The binder covers a largely helical surface of a DUF6922 domain-containing protein, where leucines and aromatic side chains lie among charged residues. It is an 88-residue minibinder that meets this surface with its first and fourth helices.

Target sequence: MLPVELHQFFWEYDVQTLDQTAHWFQIIERILEYGDLEANRWLYRTYTREQIAEVVRNSRNISRRTAILWQNLLGIPKEEVVCLNTSCQRNDISFLSN

Starting binder: MSRRRRRRRRRARSFFRLLAQALLKVLKNENLFESVIKALGFKSKEEGTEEAKKIYRALEGEDFDNDEELQKFLSIFSAVLRLYLSQQ

Predicted starting complex, target first:
């Protein structure tokens, strides 16, 4: 189960059902977009750079500004990042959660 | 309709919070602050502090995705954030 101090970023989820290992993509995606500095420290300690990069490349649920920040941070070529090369299309879950 | 507006505001607010927290770490850490000042090409800490405040206020705006200067700032700030995240 996620640390309790992170639950504030998962208001649309049943956090008791989130598994750090199984749901790594969704958890990373959420923290990249909504997390504060301490949440992003936890993210950086908890997941591999490769897992974080996979989310940055392939997520359609992060804003372009978040994609730019993390693409630069991780050294990912802009052409590999979906949200920087096509219109980001929010999935139904992300759209409904707002 | 207001649901989309609320989501955009929440996403922007979260991004600003992260940047504000990282900026505060830079301003309180003299080694990181000097590195950011040099990367931005400023000659003094006082000039760098005023420019950081200007950038912070500009990021509170809604339409910074198309601003080349803000994208340059984001690339520099990502380097600062990476250093912070890697050392802690």
């Amino acid at each position: 189960m996620l640390p309790v101090e992170l639950h504030q970023f998962f208001w649309e989820y049943d956090v008791q059902t989130l598994d750090q290992t199984a749901h790594w993509f969704q958890i990373i995606e959420r923290i990249l977009e909504y997390g504060d500095l301490e949440a992003n420290r936890w993210l950086y300690r908890t997941y591999t750079r490769e897992q974080i990069a996979e989310v940055v490349r392939n997520s359609r649920n992060i804003s372009r500004r978040t994609a730019i920040l993390w693409q630069n941070l991780l050294g990912i070529p802009k052409e590999e990042v979906v949200c920087l090369n096509t219109s980001c299309q929010r999935n139904d879950i992300s759209f409904l959660s707002n | 309709m207001s649901r989309r507006r609320r989501r955009r505001r929440r996403r922007a607010r979260s991004f600003f919070r992260l940047l504000a927290q990282a900026l505060l770490k830079v301003l309180k850490n003299e080694n990181l602050f000097e590195s950011v000042i040099k990367a931005l090409g400023f000659k003094s800490k006082e000039e760098g502090t005023e420019e950081a405040k200007k950038i912070y206020r500009a990021l509170e705006g809604e339409d910074f995705d198309n601003d080349e200067e803000l994208q340059k700032f984001l690339s520099i700030f990502s380097a600062v954030l990476r250093l912070y995240l890697s050392q802690q």

Binder helix 1 runs past the target's Trp11, Glu33, Tyr34 and Leu37, while helix 4 covers its Ile68, Leu69 and Leu73 and reaches Tyr44 and Trp70. All structures are models, and every effect on binding is predicted from them rather than measured. Swaps are always in the binder, and the working design begins as the starting sequence.

## Mutant 1

Glutamine goes in place of Arg10, which rests against target Trp11 and Tyr34, and serine in place of Asp65, a loop residue grazing target Arg65. Predicted stability is essentially unchanged, and neither swap is kept. Gln10 only brushes Trp11 and Ser65 has no lasting contact, so the arginine's packing appears dispensable here.

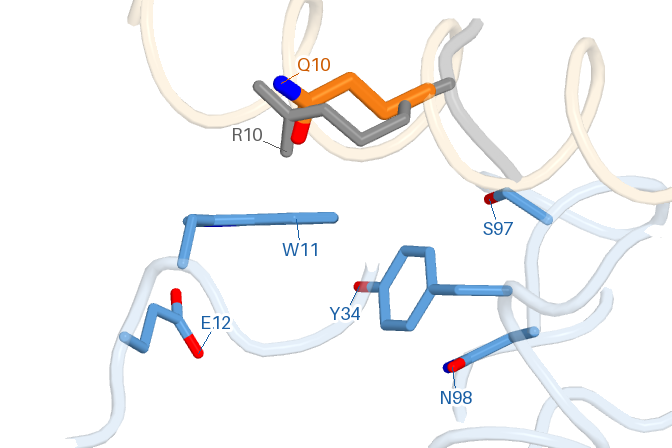
Glutamine (orange) in place of Arg10 (gray), with target residues including Trp11, Glu12 and Tyr34 in blue. Here and below, any dashes link polar atoms that lie close in one sampled model; some don't hold up in repeat predictions, and the text doesn't count them.

## Mutant 2

Prolines go in place of Arg3 in helix 1 and Phe64 in a loop, neither in steady contact with the target. The calculation disfavors the pair. The prolines gain no contacts, and their rigid backbones may disturb the binder's fold.

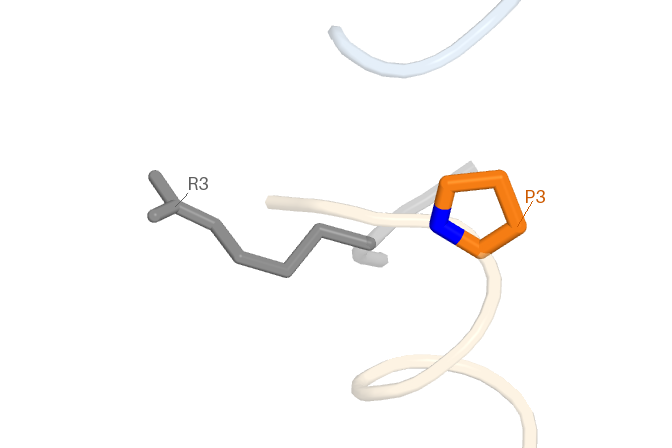
Proline in place of Arg3, with the old binder overlaid on the new pose and no target residue near enough to draw.

## Mutant 3

This mutant has tyrosine in place of Arg11 and threonine in place of Ser14. Both original residues touch target Tyr34, and Arg11 also forms a salt bridge with target Glu33 and hydrogen bonds to Tyr34 and the Asn61 backbone. The swaps are predicted to destabilize the complex greatly. Both new residues still meet Tyr34, but the binder shifts and the Glu33 link disappears, a plausible part of the cost.

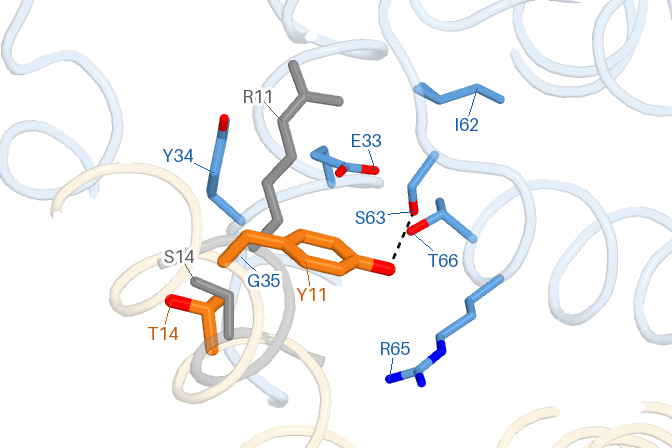
Tyrosine in place of Arg11 and threonine in place of Ser14, near target Glu33, Tyr34 and Arg65.

## Mutant 4

Proline goes in place of Leu18, which leans on target Leu37, and asparagine in place of Asp65, at the edge of target Arg65. Affinity is expected to fall. In a shifted pose, Pro18 meets target Asp36, while binder Arg10 and Arg11 lose packing. A proline inside helix 1 probably distorts it, though that swap is not tested alone.

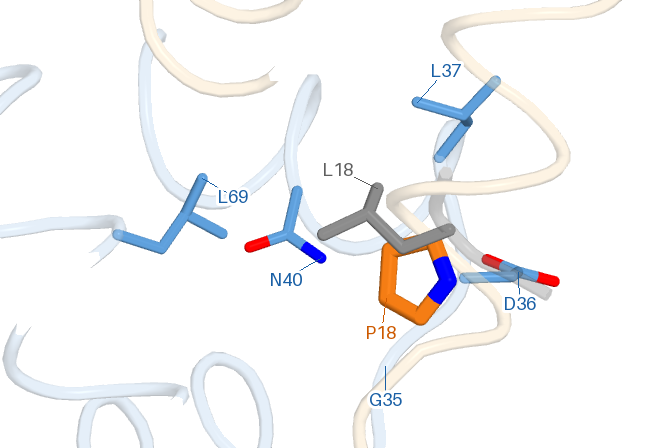
Proline in place of Leu18, near target Asp36, Leu37 and Asn40.

## Mutant 5

Serine goes in place of Arg11, the partner of target Glu33 and Tyr34, and leucine in place of Asp65, which skims target Arg65. The calculation shows no real preference, so the working design stays. Leu65 makes no steady contact, but Ser11 hydrogen-bonds to Glu33, perhaps standing in for the salt bridge.

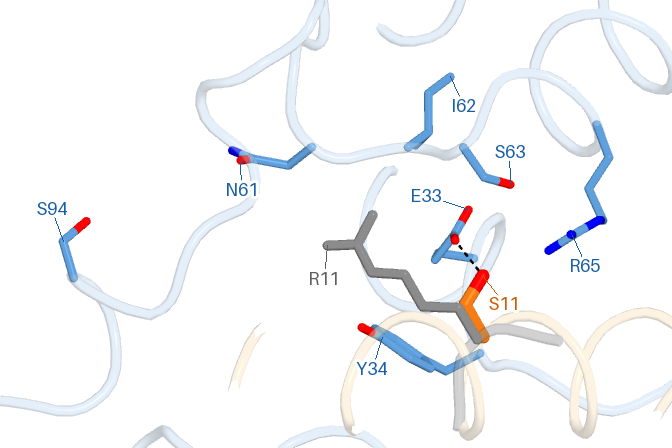
Serine in place of Arg11, near target Glu33, Tyr34 and Asn61.

## Mutant 6

The swap is lysine in place of Gln87, a tail residue with no regular target partner. It is expected to reduce affinity. Lys87 finds no partner either, and binder Arg17 gains a hydrogen bond to the target's Tyr34 backbone. These contacts do not explain the loss.

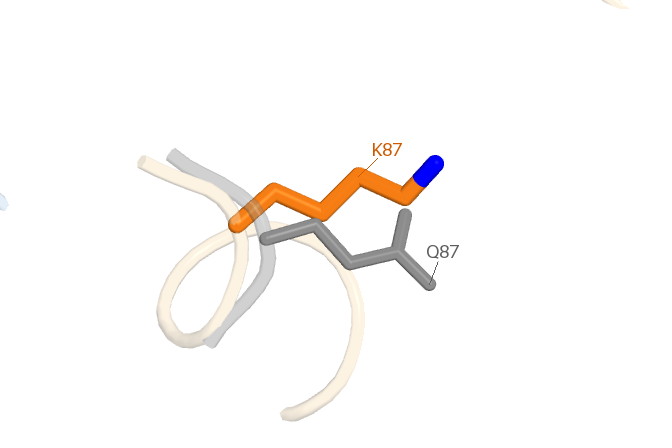
Lysine in place of Gln87, with no target residue near enough to draw.

## Mutant 7

Helix 1 takes serine in place of Arg7, which brushes target Tyr34, and asparagine in place of Arg17, which grazes target Phe9 and Asp36. The pair is disfavored by the calculation. Ser7 keeps its faint contact, while Asn17 keeps none. Less positive charge near the target's acidic residues, or a weaker helix, could be responsible.

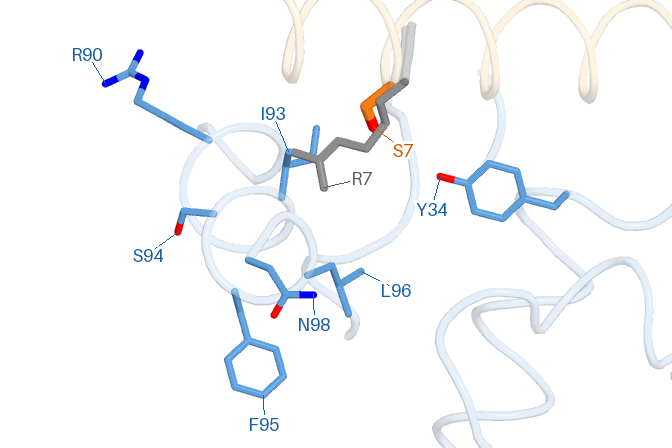
Serine in place of Arg7, near target Tyr34, Ser94 and Phe95.

## Mutant 8

Lysine goes in place of Arg10, which lies against target Trp11 and Tyr34. A large destabilization is predicted, and the model cannot place the binder reliably. Since glutamine is tolerated here in mutant 1, losing arginine's contacts is not a sufficient explanation.

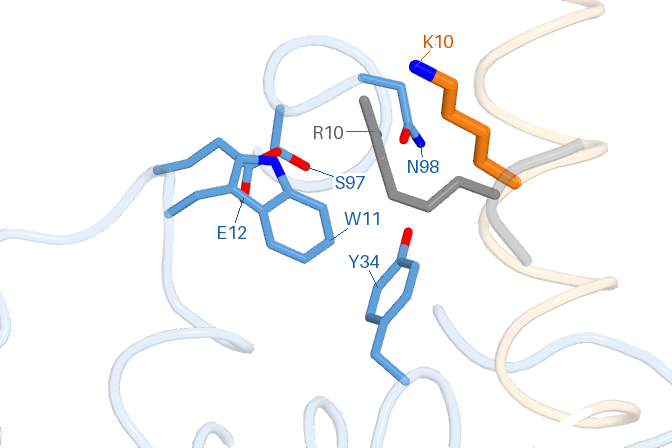
Lysine in place of Arg10, overlaid on the earlier pose near target Trp11, Glu12 and Tyr34.

## Mutant 9

Leucine goes in place of Gln88, the terminal residue, which lightly touches target Arg41. Expected affinity hardly moves, and the swap is dropped. Leu88 settles against Arg41 and binder Leu18 gains target Asp36, but binder Ser78 loses target Leu69, so the changes may cancel.

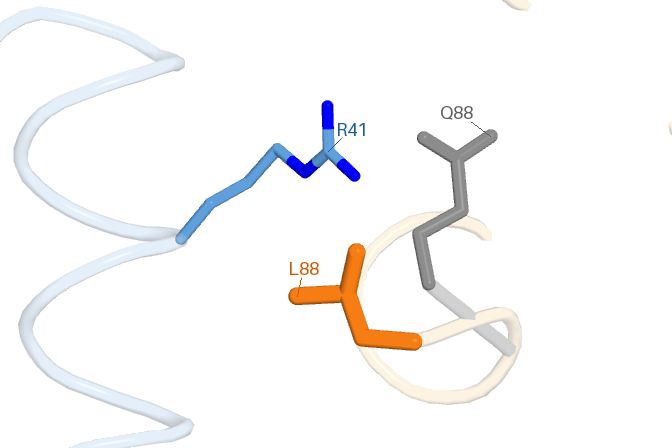
Leucine in place of Gln88, beside target Arg41.

## Mutant 10

Helix 4 takes glutamate in place of Leu85, which nestles among target Asn40, Arg41, Tyr44 and Trp70. The calculation strongly disfavors it, and no dependable binding arrangement emerges. Burying a carboxylate against aromatic rings is probably costly, even with Arg41 nearby.

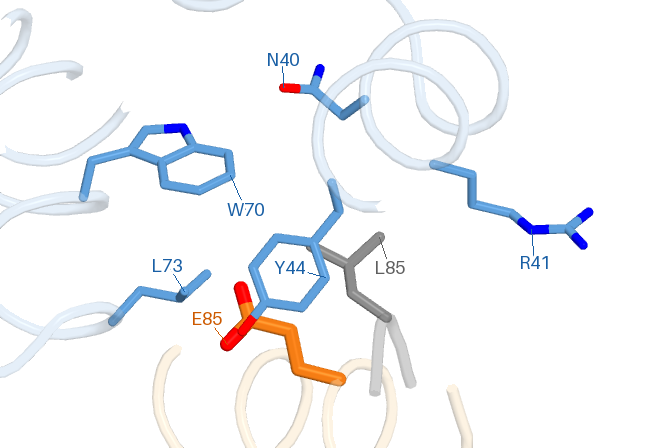
Glutamate in place of Leu85, overlaid on the earlier pose near target Arg41, Tyr44 and Trp70.

## Mutant 11

Serine again goes in place of Arg11, which bridges to target Glu33, now with isoleucine in place of Asp65, which grazes target Arg65. The complex is predicted to be about as stable as before, and neither swap is retained. Ile65 has no steady partner, while Ser11 hydrogen-bonds to Glu33 and Arg65, again suggesting that a small hydroxyl suffices.

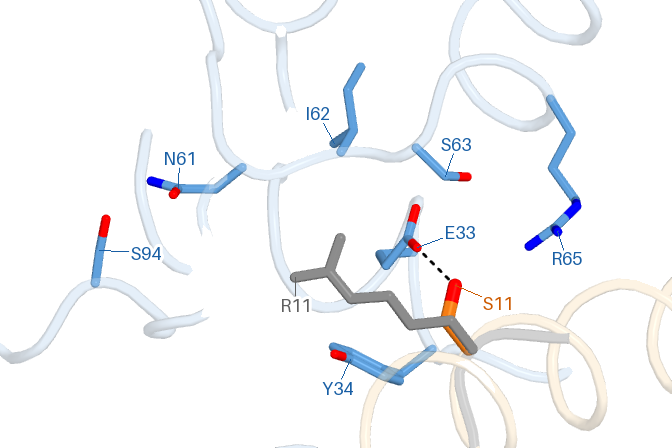
Serine in place of Arg11, near target Glu33, Tyr34 and Arg65.

## Mutant 12

The only swap is asparagine in place of Arg11, which bonds to target Glu33, Tyr34 and Asn61. It is expected to reduce affinity sharply. Asn11 merely brushes target Glu33, Tyr34 and Arg65, and binder Arg10 and Phe15 lose target Tyr34 and Thr66, respectively. Arginine and serine bond to Glu33 whereas tyrosine and asparagine do not, so that bond seems to matter more than polarity alone.

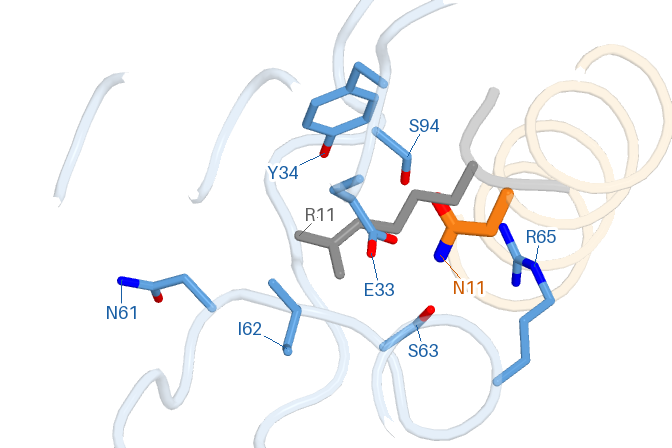
Asparagine in place of Arg11, near target Glu33, Tyr34 and Arg65.

## Mutant 13

Isoleucine goes in place of Ala52 in helix 3, and glutamate in place of Asp67 in helix 4. Neither original residue steadily touches the target. The pair is predicted to stabilize the complex and enters the working design. Glu67 forms a salt bridge with target Arg64, plausibly through its longer reach. Ile52 stays off the interface, though it could contribute within the binder.

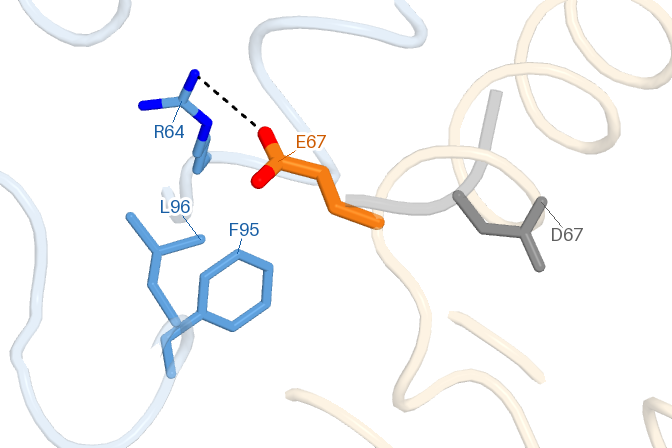
Glutamate in place of Asp67, near target Arg64, Phe95 and Leu96.

## Mutant 14

Serine goes in place of Arg11, still paired with target Glu33, and phenylalanine in place of Leu85, now against target Arg41, Tyr44 and Trp70. The calculation favors this mutant, and both swaps are carried forward. Ser11 hydrogen-bonds to Glu33, while Phe85 keeps the leucine's partners and adds target Asn40.

Along helix 4, binder Ser78, Leu81 and Tyr84 gain contacts with target Asn72, Leu69 and Glu38, respectively, although binder Leu19 in helix 1 loses Leu69. The earlier serine mutants are neutral, which points to the ring filling the aromatic pocket better, but no mutant isolates it.

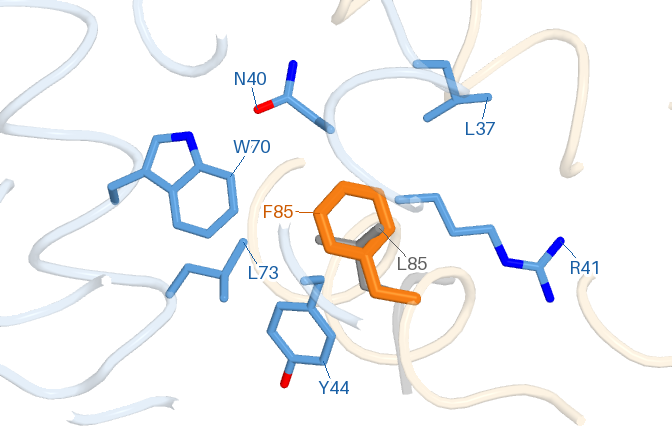
Phenylalanine in place of Leu85, among target Asn40, Arg41, Tyr44 and Trp70.

## Mutant 15

Aspartate goes in place of Arg8, which only skims target Phe95. Predicted affinity stays level, and the working design keeps its arginine. Asp8 gains a salt bridge with target Arg65, whose benefit may be offset by the cost of stripping water from both charges.

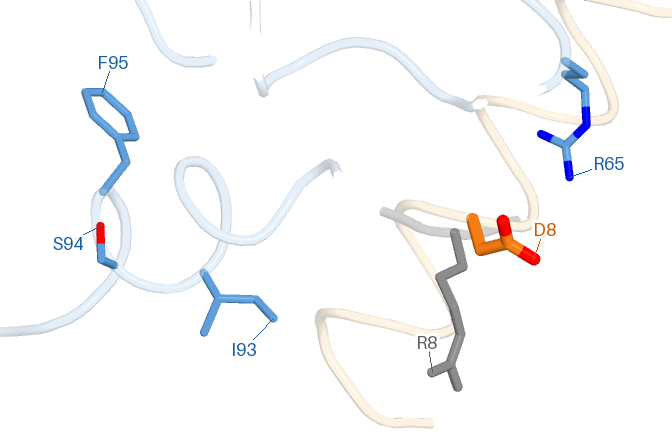
Aspartate in place of Arg8, near target Arg65 and Phe95.

## Mutant 16

Helix 4 takes asparagine in place of Phe73, which has no steady target contact. The swap is expected to enhance affinity and is kept. Asn73 has no target partner either, but binder Ser11 now lies against target Glu33 and Tyr34, and binder Leu18 reaches target Asn40. The effect appears indirect, perhaps a small adjustment of the helices.

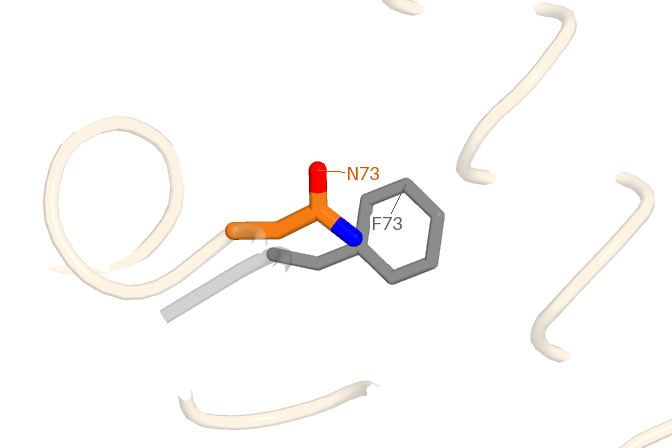
Asparagine in place of Phe73, with no target residue near enough to draw.

## Final design

The best design is mutant 16, carrying Ser11, Ile52, Glu67, Asn73 and Phe85. The calculation strongly favors it over the start, and its interface is modelled with confidence.

Final binder: MSRRRRRRRRSARSFFRLLAQALLKVLKNENLFESVIKALGFKSKEEGTEEIKKIYRALEGEDFDNEEELQKNLSIFSAVLRLYFSQQ

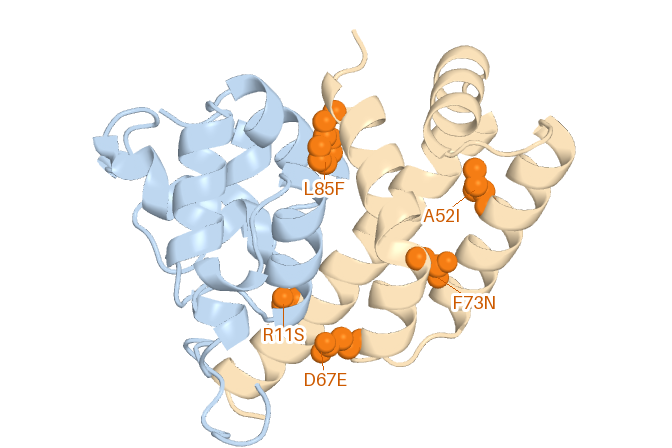
The final complex, with the target pale blue, the binder pale orange and side chains that differ from the start as orange spheres.

## What this target wants

The predictions favor two helices presenting a nonpolar face: binder Phe15, Leu18, Leu74, Leu81 and Tyr84 cover target Leu37, Ile68, Leu69 and Leu73, though most of these positions are untested. Binder position 85 suits a large hydrophobic side chain against target Tyr44 and Trp70, with phenylalanine in the best design. Around this core, the predictions favor arginine or serine at binder position 11 to bond with target Glu33, and glutamate at 67, tested only alongside Ile52, to reach target Arg64. Off the interface, they prefer asparagine to phenylalanine at binder position 73.

In the binder, they disfavor glutamate at 85, asparagine at 11, and lysine at 10 or 87. Paired swaps that introduce proline, put tyrosine at 11, or remove both Arg7 and Arg17 are also disfavored.